Side-chain edits to a minibinder against phospholipase A2 BP-II

The surface that this binder covered on basic phospholipase A2 BP-II, from Protobothrops flavoviridis, spans several helices and loops, where exposed hydrophobic side chains lie among lysines and an arginine. The binder, 66 residues long, lay across it with two helices.

The target sequence: SLVQLWKMIFQETGKEAAKNYGLYGCNCGVGRRGKPKDATDSCCYVHKCCYKKVTGCNPKMDSYSYSWKNKAIVCGEKNPPCLKQVCECDKAVAICLRENLGTYNKKYTIYPKPFCKKADTC

The starting binder sequence: NNGRPPTRAERRRIFRQFEATIARLEEIAAILAIQAGQLTERQRRALEDERDRLFDRLHRLVDAFQ

Structure prediction before any mutation:
């Protein structure tokens, strides 16, 4: 679910997801999609493409099982297949955002959607 | 709802409120970036104050979703 995604982002990056990633660039945030501005934004673009492959559950509304073990996100083995996919999508973006903290740019933190060019297809 | 998890219907309503809050934040961001020269100082401060309150609202909506 969206809450679990935001918790994973905090666990990996140390940054609250709503304020730091809720309106970031052209792809980070609900309902956002466009040509990525930077590596952080590309993480979110890939995450949106990851969700497009999911069928049979609602990635934002449905909760999966995961744990934080040894400073790593572990998706639960007993998740239904659809929710396992969602959990892995969310894990991947949280790690990607952490790996790209070095180029996080404050000018993109609250980025106006009209400045975004059309995204390529997944 | 002091500790009781929300129902599926309540989560759906909370999510719609979350989406509406994001939409207003996006509108404010566009106004501040595109129409800056057309705003009085008072108008600009009011939009910035609303933006800050809406981020607080997002935090509360996330907490309520659990």

All structures and binding effects here, however reasonable they look, were computed and not measured.

The first round put glutamate in place of Ala33 and proline in place of Ile34, in the binder's first helix, where the original pair covered the target's Pro112, Pro114 and Phe115. The variant was predicted to bind far worse, and the starting design remained the current lead. No reliable bound arrangement emerged. Proline may have disrupted the helix, or glutamate may have suited the nonpolar patch poorly.

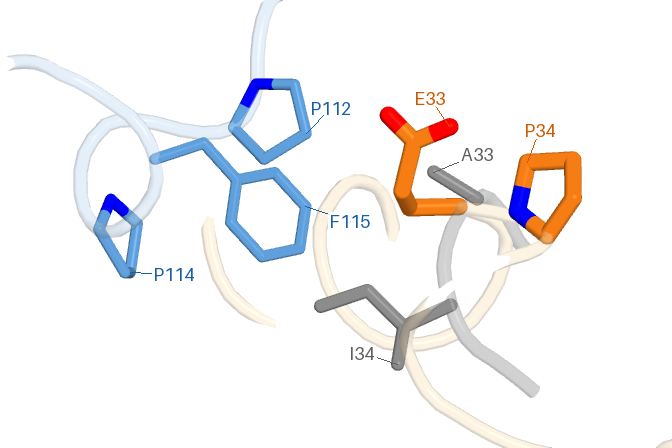
Glutamate and proline in place of Ala33 and Ile34, with old side chains gray, new ones orange, and the target's Pro112, Pro114 and Phe115 blue. These views use one predicted model apiece and draw its polar contacts as dashes; the text counts only contacts that most of the models share.

Round two tried leucine in place of Phe65, a second-helix residue that touched the target's Val3 and Met61. This was computed to be strongly favorable and became the current lead. Leucine kept only the Val3 contact, while the binder's His59 gained a hydrogen bond to the target's Glu16. A smaller hydrophobic side chain may have let the helix settle more comfortably.

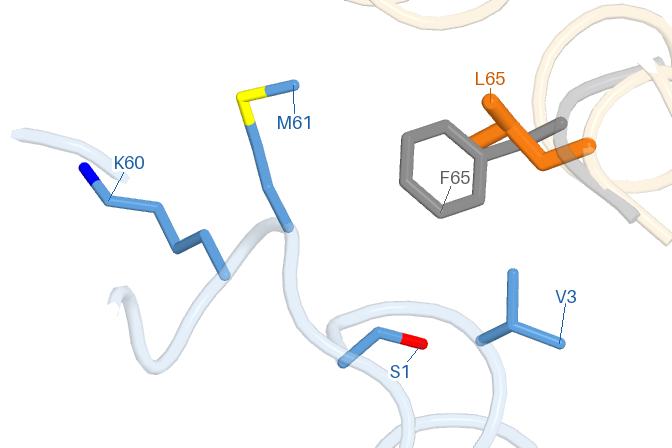
Leucine in place of Phe65, beside the target's Val3, Lys60 and Met61.

Next came methionine in place of Asp63, which sat in the second helix without a lasting target contact. The design was predicted to bind better, and the edit was carried forward. Methionine made no stable contact either, although the binder's Val62 now reached the target's Leu2. The benefit may have been indirect, since methionine favors a helix more than aspartate does.

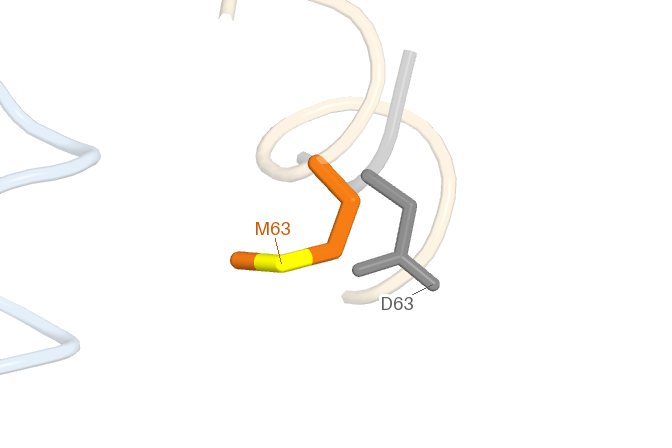
Methionine in place of Asp63, with no target residue near enough to draw.

Round four placed glycine in place of Phe15, which in the current lead rested against the target's Lys60 from the first helix. Predicted binding was essentially unchanged, and the edit was not kept. That contact disappeared, as did the hydrogen bond from the binder's His59, suggesting that neither was essential.

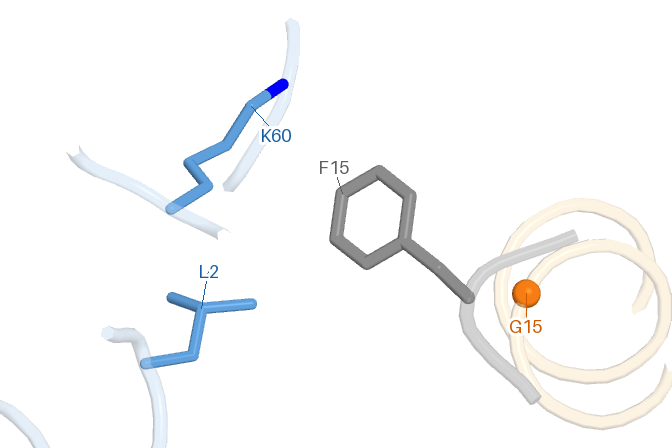
Glycine in place of Phe15, near the target's Leu2 and Lys60.

The fifth round introduced lysine in place of Phe18, whose ring reached from the first helix to the target's Leu2, Trp6 and Val30. Computed to be highly unfavorable, the edit was dropped. Lysine only grazed Val30, and the binder shifted, gaining contacts with the target's Leu23 and Ile110 but losing the salt bridge from its own Glu26 to the target's Arg32. This hydrophobic patch probably accommodated a charge poorly.

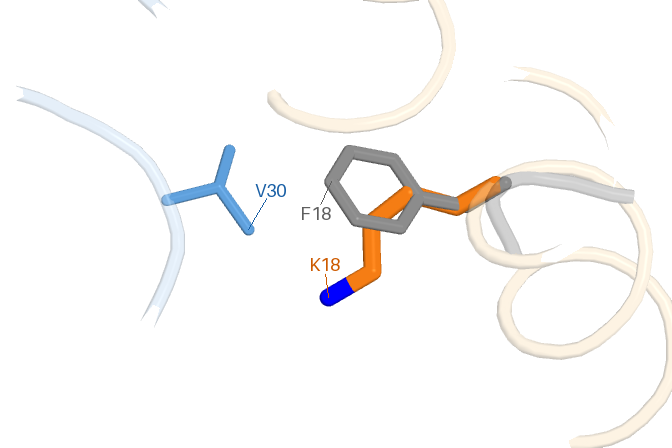
Lysine in place of Phe18 near the target's Val30, with the old binder overlaid on the new pose.

Isoleucine in place of Val62 followed, at a second-helix position nestled against the target's Leu2, Val3 and Trp6. This variant was predicted to bind worse, so valine stayed. Isoleucine touched the same residues, but contacts elsewhere rearranged, and the binder's His59 left the target's Glu16. The extra bulk may have nudged the helix out of a snug fit.

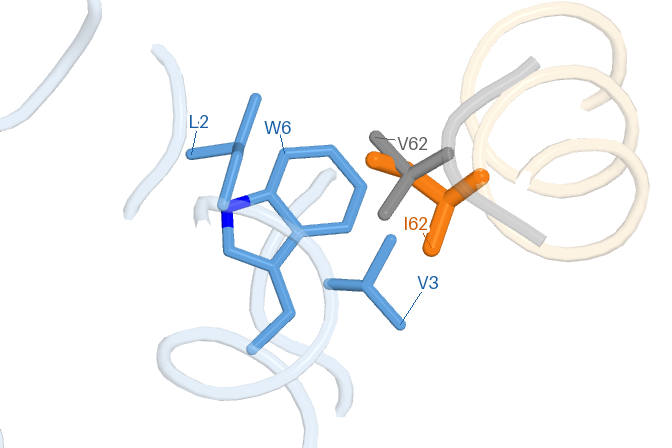
Isoleucine in place of Val62, with the target's Leu2, Val3 and Trp6.

Round seven combined leucine in place of Ala29 with valine in place of Phe55. The alanine, in the first helix, had only brushed the target's Ile110 and Pro112, whereas the phenylalanine, in the second, spanned the target's Ala18, Lys19, Leu23 and Ile110. The pair was computed to be very unfavorable and was discarded. Leucine made fuller contact with Ile110 and Pro112, but valine had no consistent partner. Losing the large ring was the likelier cause, though neither edit was tested alone.

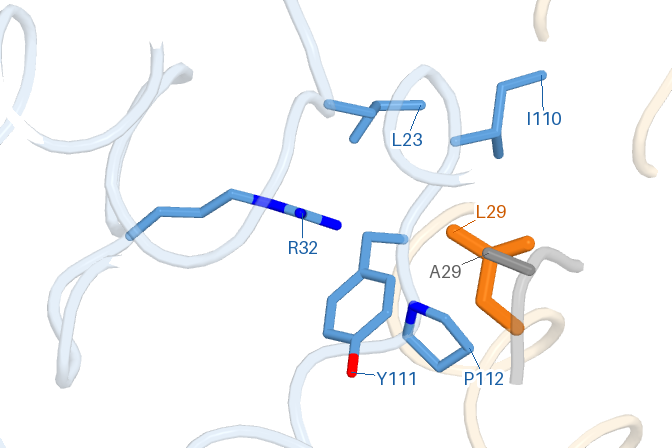
Leucine in place of Ala29, near the target's Leu23, Ile110 and Pro112.

Round eight brought methionine in place of Phe15 and isoleucine in place of Phe18. The former ring had touched the target's Lys60, and the latter its Leu2, Trp6 and Val30. Together the edits were predicted to improve binding, and this design became the current lead. Methionine lay against the target's Lys60 and Met61, and isoleucine retained Leu2. The binder's Ile22, Leu58 and Met63 picked up the target's Val30, Trp6 and Val3, respectively. Slimmer nonpolar side chains may have let their neighbors approach, but the credit could not be divided between the edits.

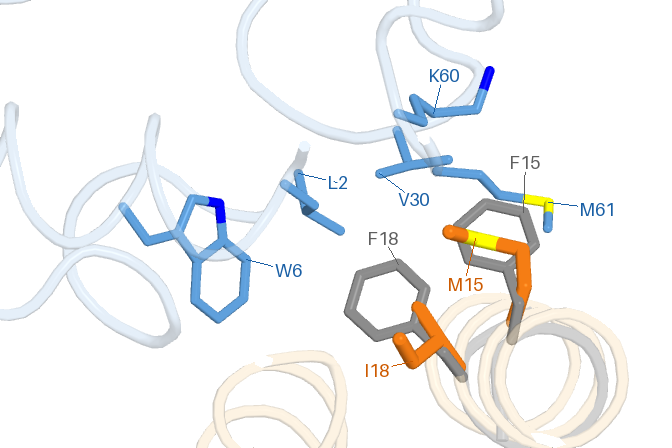
Methionine and isoleucine in place of Phe15 and Phe18, with the target's Leu2, Trp6, Val30, Lys60 and Met61.

The ninth round tested arginine in place of Met15, the residue now lying against the target's Lys60 and Met61. The result was predicted to bind much worse, and methionine was retained. Arginine held only Met61, while the binder's Arg8 lost a salt bridge to the target's Asp62 and the binder's Arg11 lost hydrogen bonds to the target's Ser63 and Met61 backbone. Since glycine had been tolerated here in an earlier lead, a positive charge beside Lys60 seemed a likelier problem than lost packing.

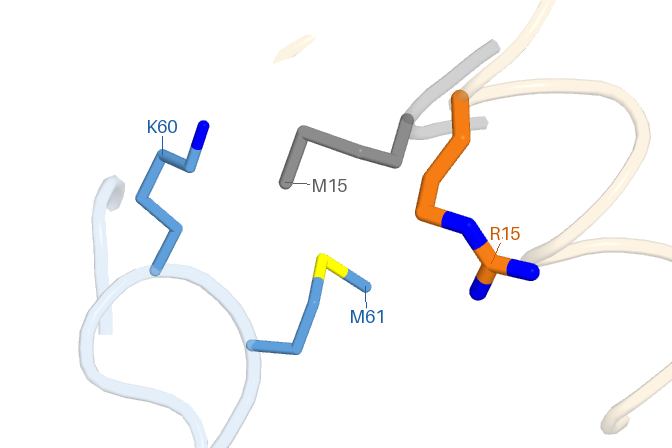
Arginine in place of Met15, beside the target's Lys60 and Met61.

Round ten used glutamine in place of Glu26, a first-helix residue that touched the target's Leu23 and formed the salt bridge with its Arg32. The edit was computed to be strongly unfavorable and was set aside. Glutamine contacted the target's Leu23 and Lys113 and hydrogen-bonded to its Val30 backbone, but the salt bridge was gone. Because the two side chains are similar in size, the missing negative charge was the probable cause.

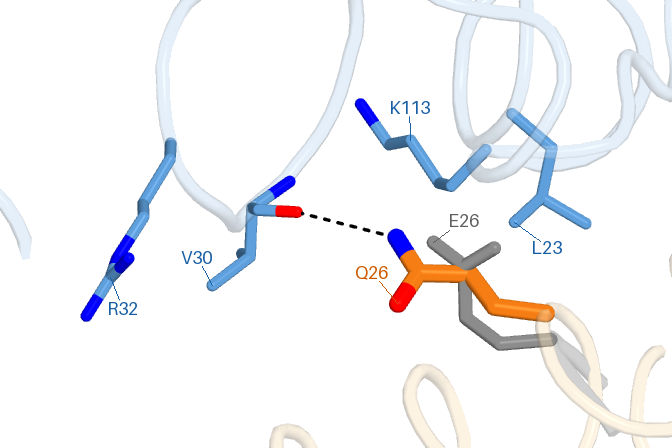
Glutamine in place of Glu26, among the target's Leu23, Val30, Arg32 and Lys113.

The next round paired glutamine in place of Leu25 with leucine in place of Ile34, both in the first helix. Leu25 had met the target's Leu23, and Ile34 its Pro114 and Phe115. Predicted binding was worse, and the current lead stood. Both new residues kept those partners, although the binder's Arg11 lost its hydrogen bonds and its Met63 left the target's Val3. A polar amide may have been a poorer match for Leu23, but this round alone could not separate the edits.

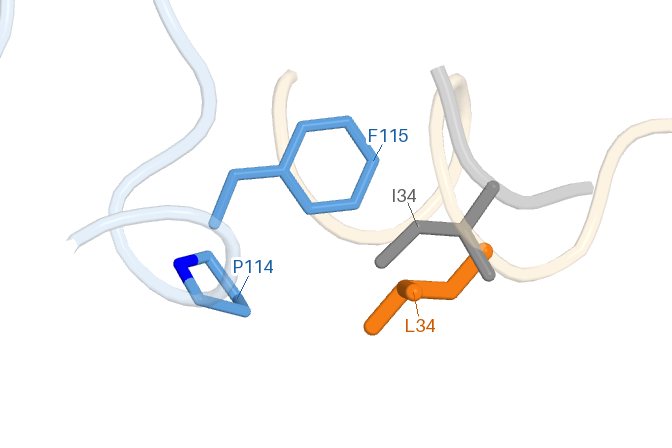
Leucine in place of Ile34, against the target's Pro114 and Phe115.

In round twelve, glutamine stood in place of Arg12, which had leaned on the target's Met61 from the first helix. The edit was computed to be roughly neutral and was not adopted. Glutamine preserved the contact, which suggested that it did not depend on charge.

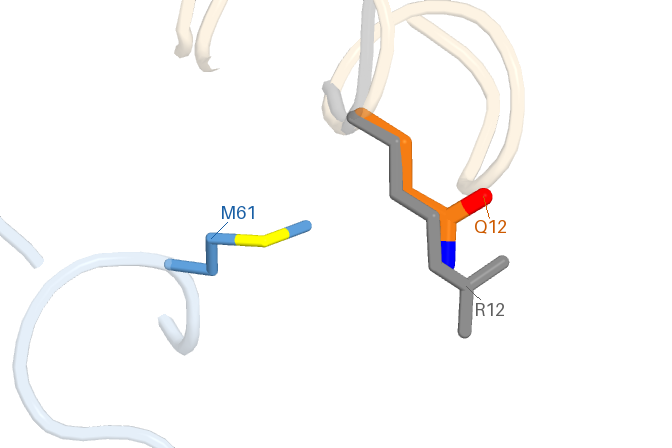
Glutamine in place of Arg12, next to the target's Met61.

Round thirteen put tyrosine in place of Val62, which still sat against the target's Leu2, Val3 and Trp6. The design was predicted to bind far worse and went no further. Tyrosine kept Val3 and Trp6 but lost Leu2, and the binder's Leu58 came away from Trp6. As with isoleucine, the likely explanation was too little room for a larger side chain.

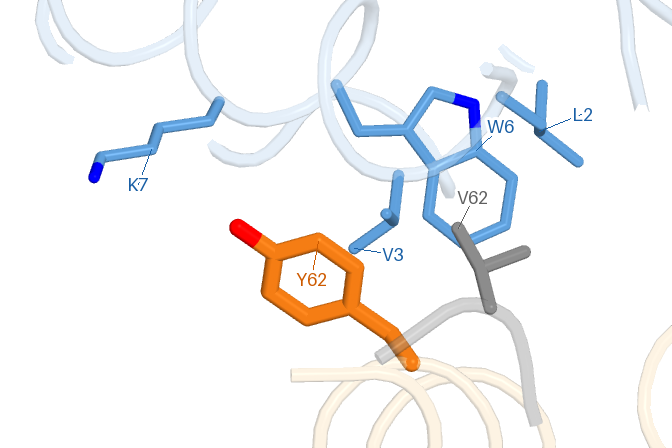
Tyrosine in place of Val62, with the target's Leu2, Val3, Trp6 and Lys7.

Leucine in place of Ile34 was then tried alone, at the position covering the target's Pro114 and Phe115. Predicted binding hardly moved, and isoleucine stayed. Leucine covered the same residues, which pointed to the glutamine at binder position 25 as the liability in round eleven. The binder's Arg11 lost its hydrogen bonds here too, so their loss probably explained little in other rounds.

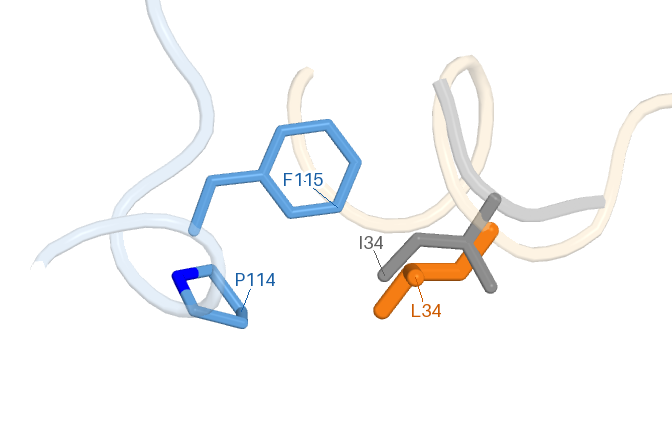
Leucine in place of Ile34, beside the target's Pro114 and Phe115.

Round fifteen examined leucine in place of Glu26, the partner of the target's Leu23 and Arg32. It was computed to be very unfavorable, and glutamate remained. Leucine touched the target's Leu23 and Lys113 but could not form the salt bridge. Nonpolar contact apparently compensated for the charge no more than glutamine's hydrogen bond had.

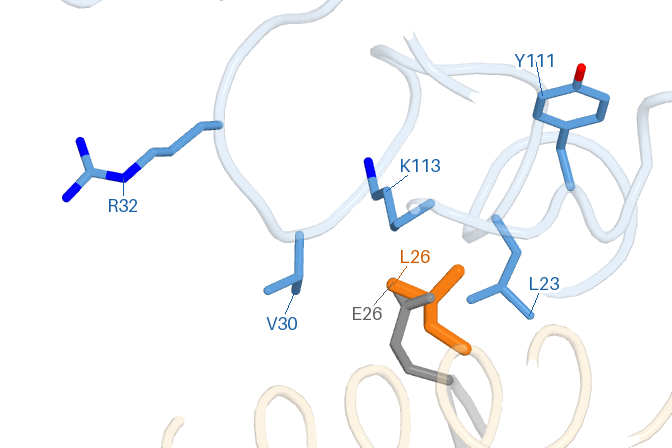
Leucine in place of Glu26, near the target's Leu23, Val30, Arg32 and Lys113.

Round sixteen tried valine in place of Arg8, the first-helix residue that formed a salt bridge with the target's Asp62. The variant was predicted to bind about as well as the current lead and was not kept. Valine made no persistent contact, and the binder's Arg12 left the target's Met61. This salt bridge seemed to contribute little, as is common for ion pairs exposed to water.

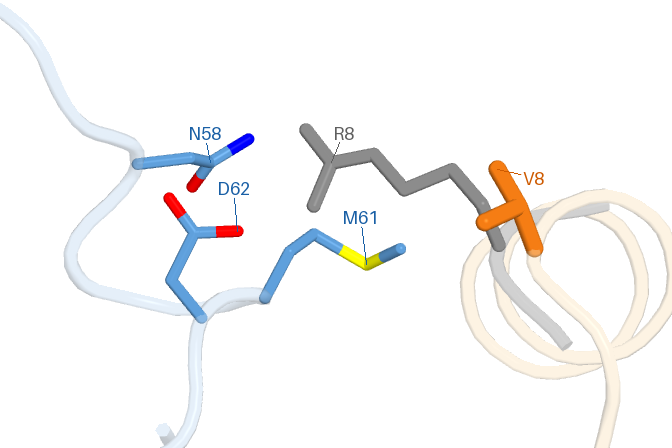
Valine in place of Arg8, near the target's Asn58, Met61 and Asp62.

The best design overall came from round eight and was predicted to bind far better than the start, with a confidently modelled interface. It carried methionine in place of Phe15, isoleucine in place of Phe18, methionine in place of Asp63 and leucine in place of Phe65.

Its sequence: NNGRPPTRAERRRIMRQIEATIARLEEIAAILAIQAGQLTERQRRALEDERDRLFDRLHRLVMALQ

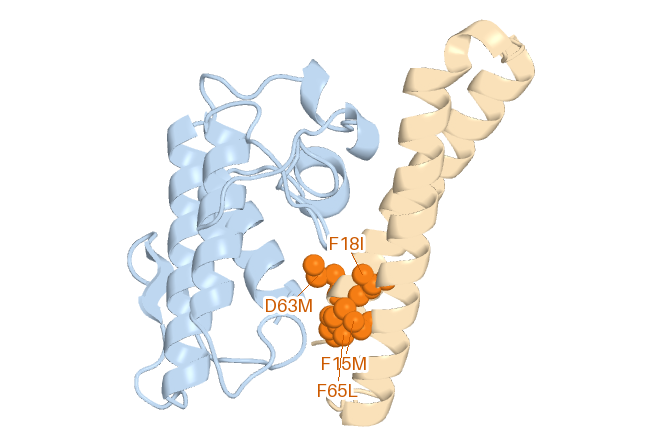
The final complex, with the target pale blue, the binder pale orange and side chains that differ from the start as orange spheres.

Taken together, the predictions favored nonpolar side chains of modest size around the target's Leu2, Val3 and Trp6: valine at binder position 62, leucine at 65, methionine at 63, and isoleucine at 18 when paired with methionine at 15. They strongly favored a negative charge at binder position 26, facing the target's Arg32. Paired edits supported, less directly, keeping the binder's large Phe55 and nonpolar Leu25 against the target's Leu23, and the binder's Ala33 and Ile34 over the target's Phe115. Leucine served about equally at binder position 34, and the binder's Arg8 and Arg12 were each replaceable. The predictions disfavored positive charge at binder positions 15 and 18, added bulk at 62, a neutral residue at 26, and the combination of glutamate at 33 with proline at 34.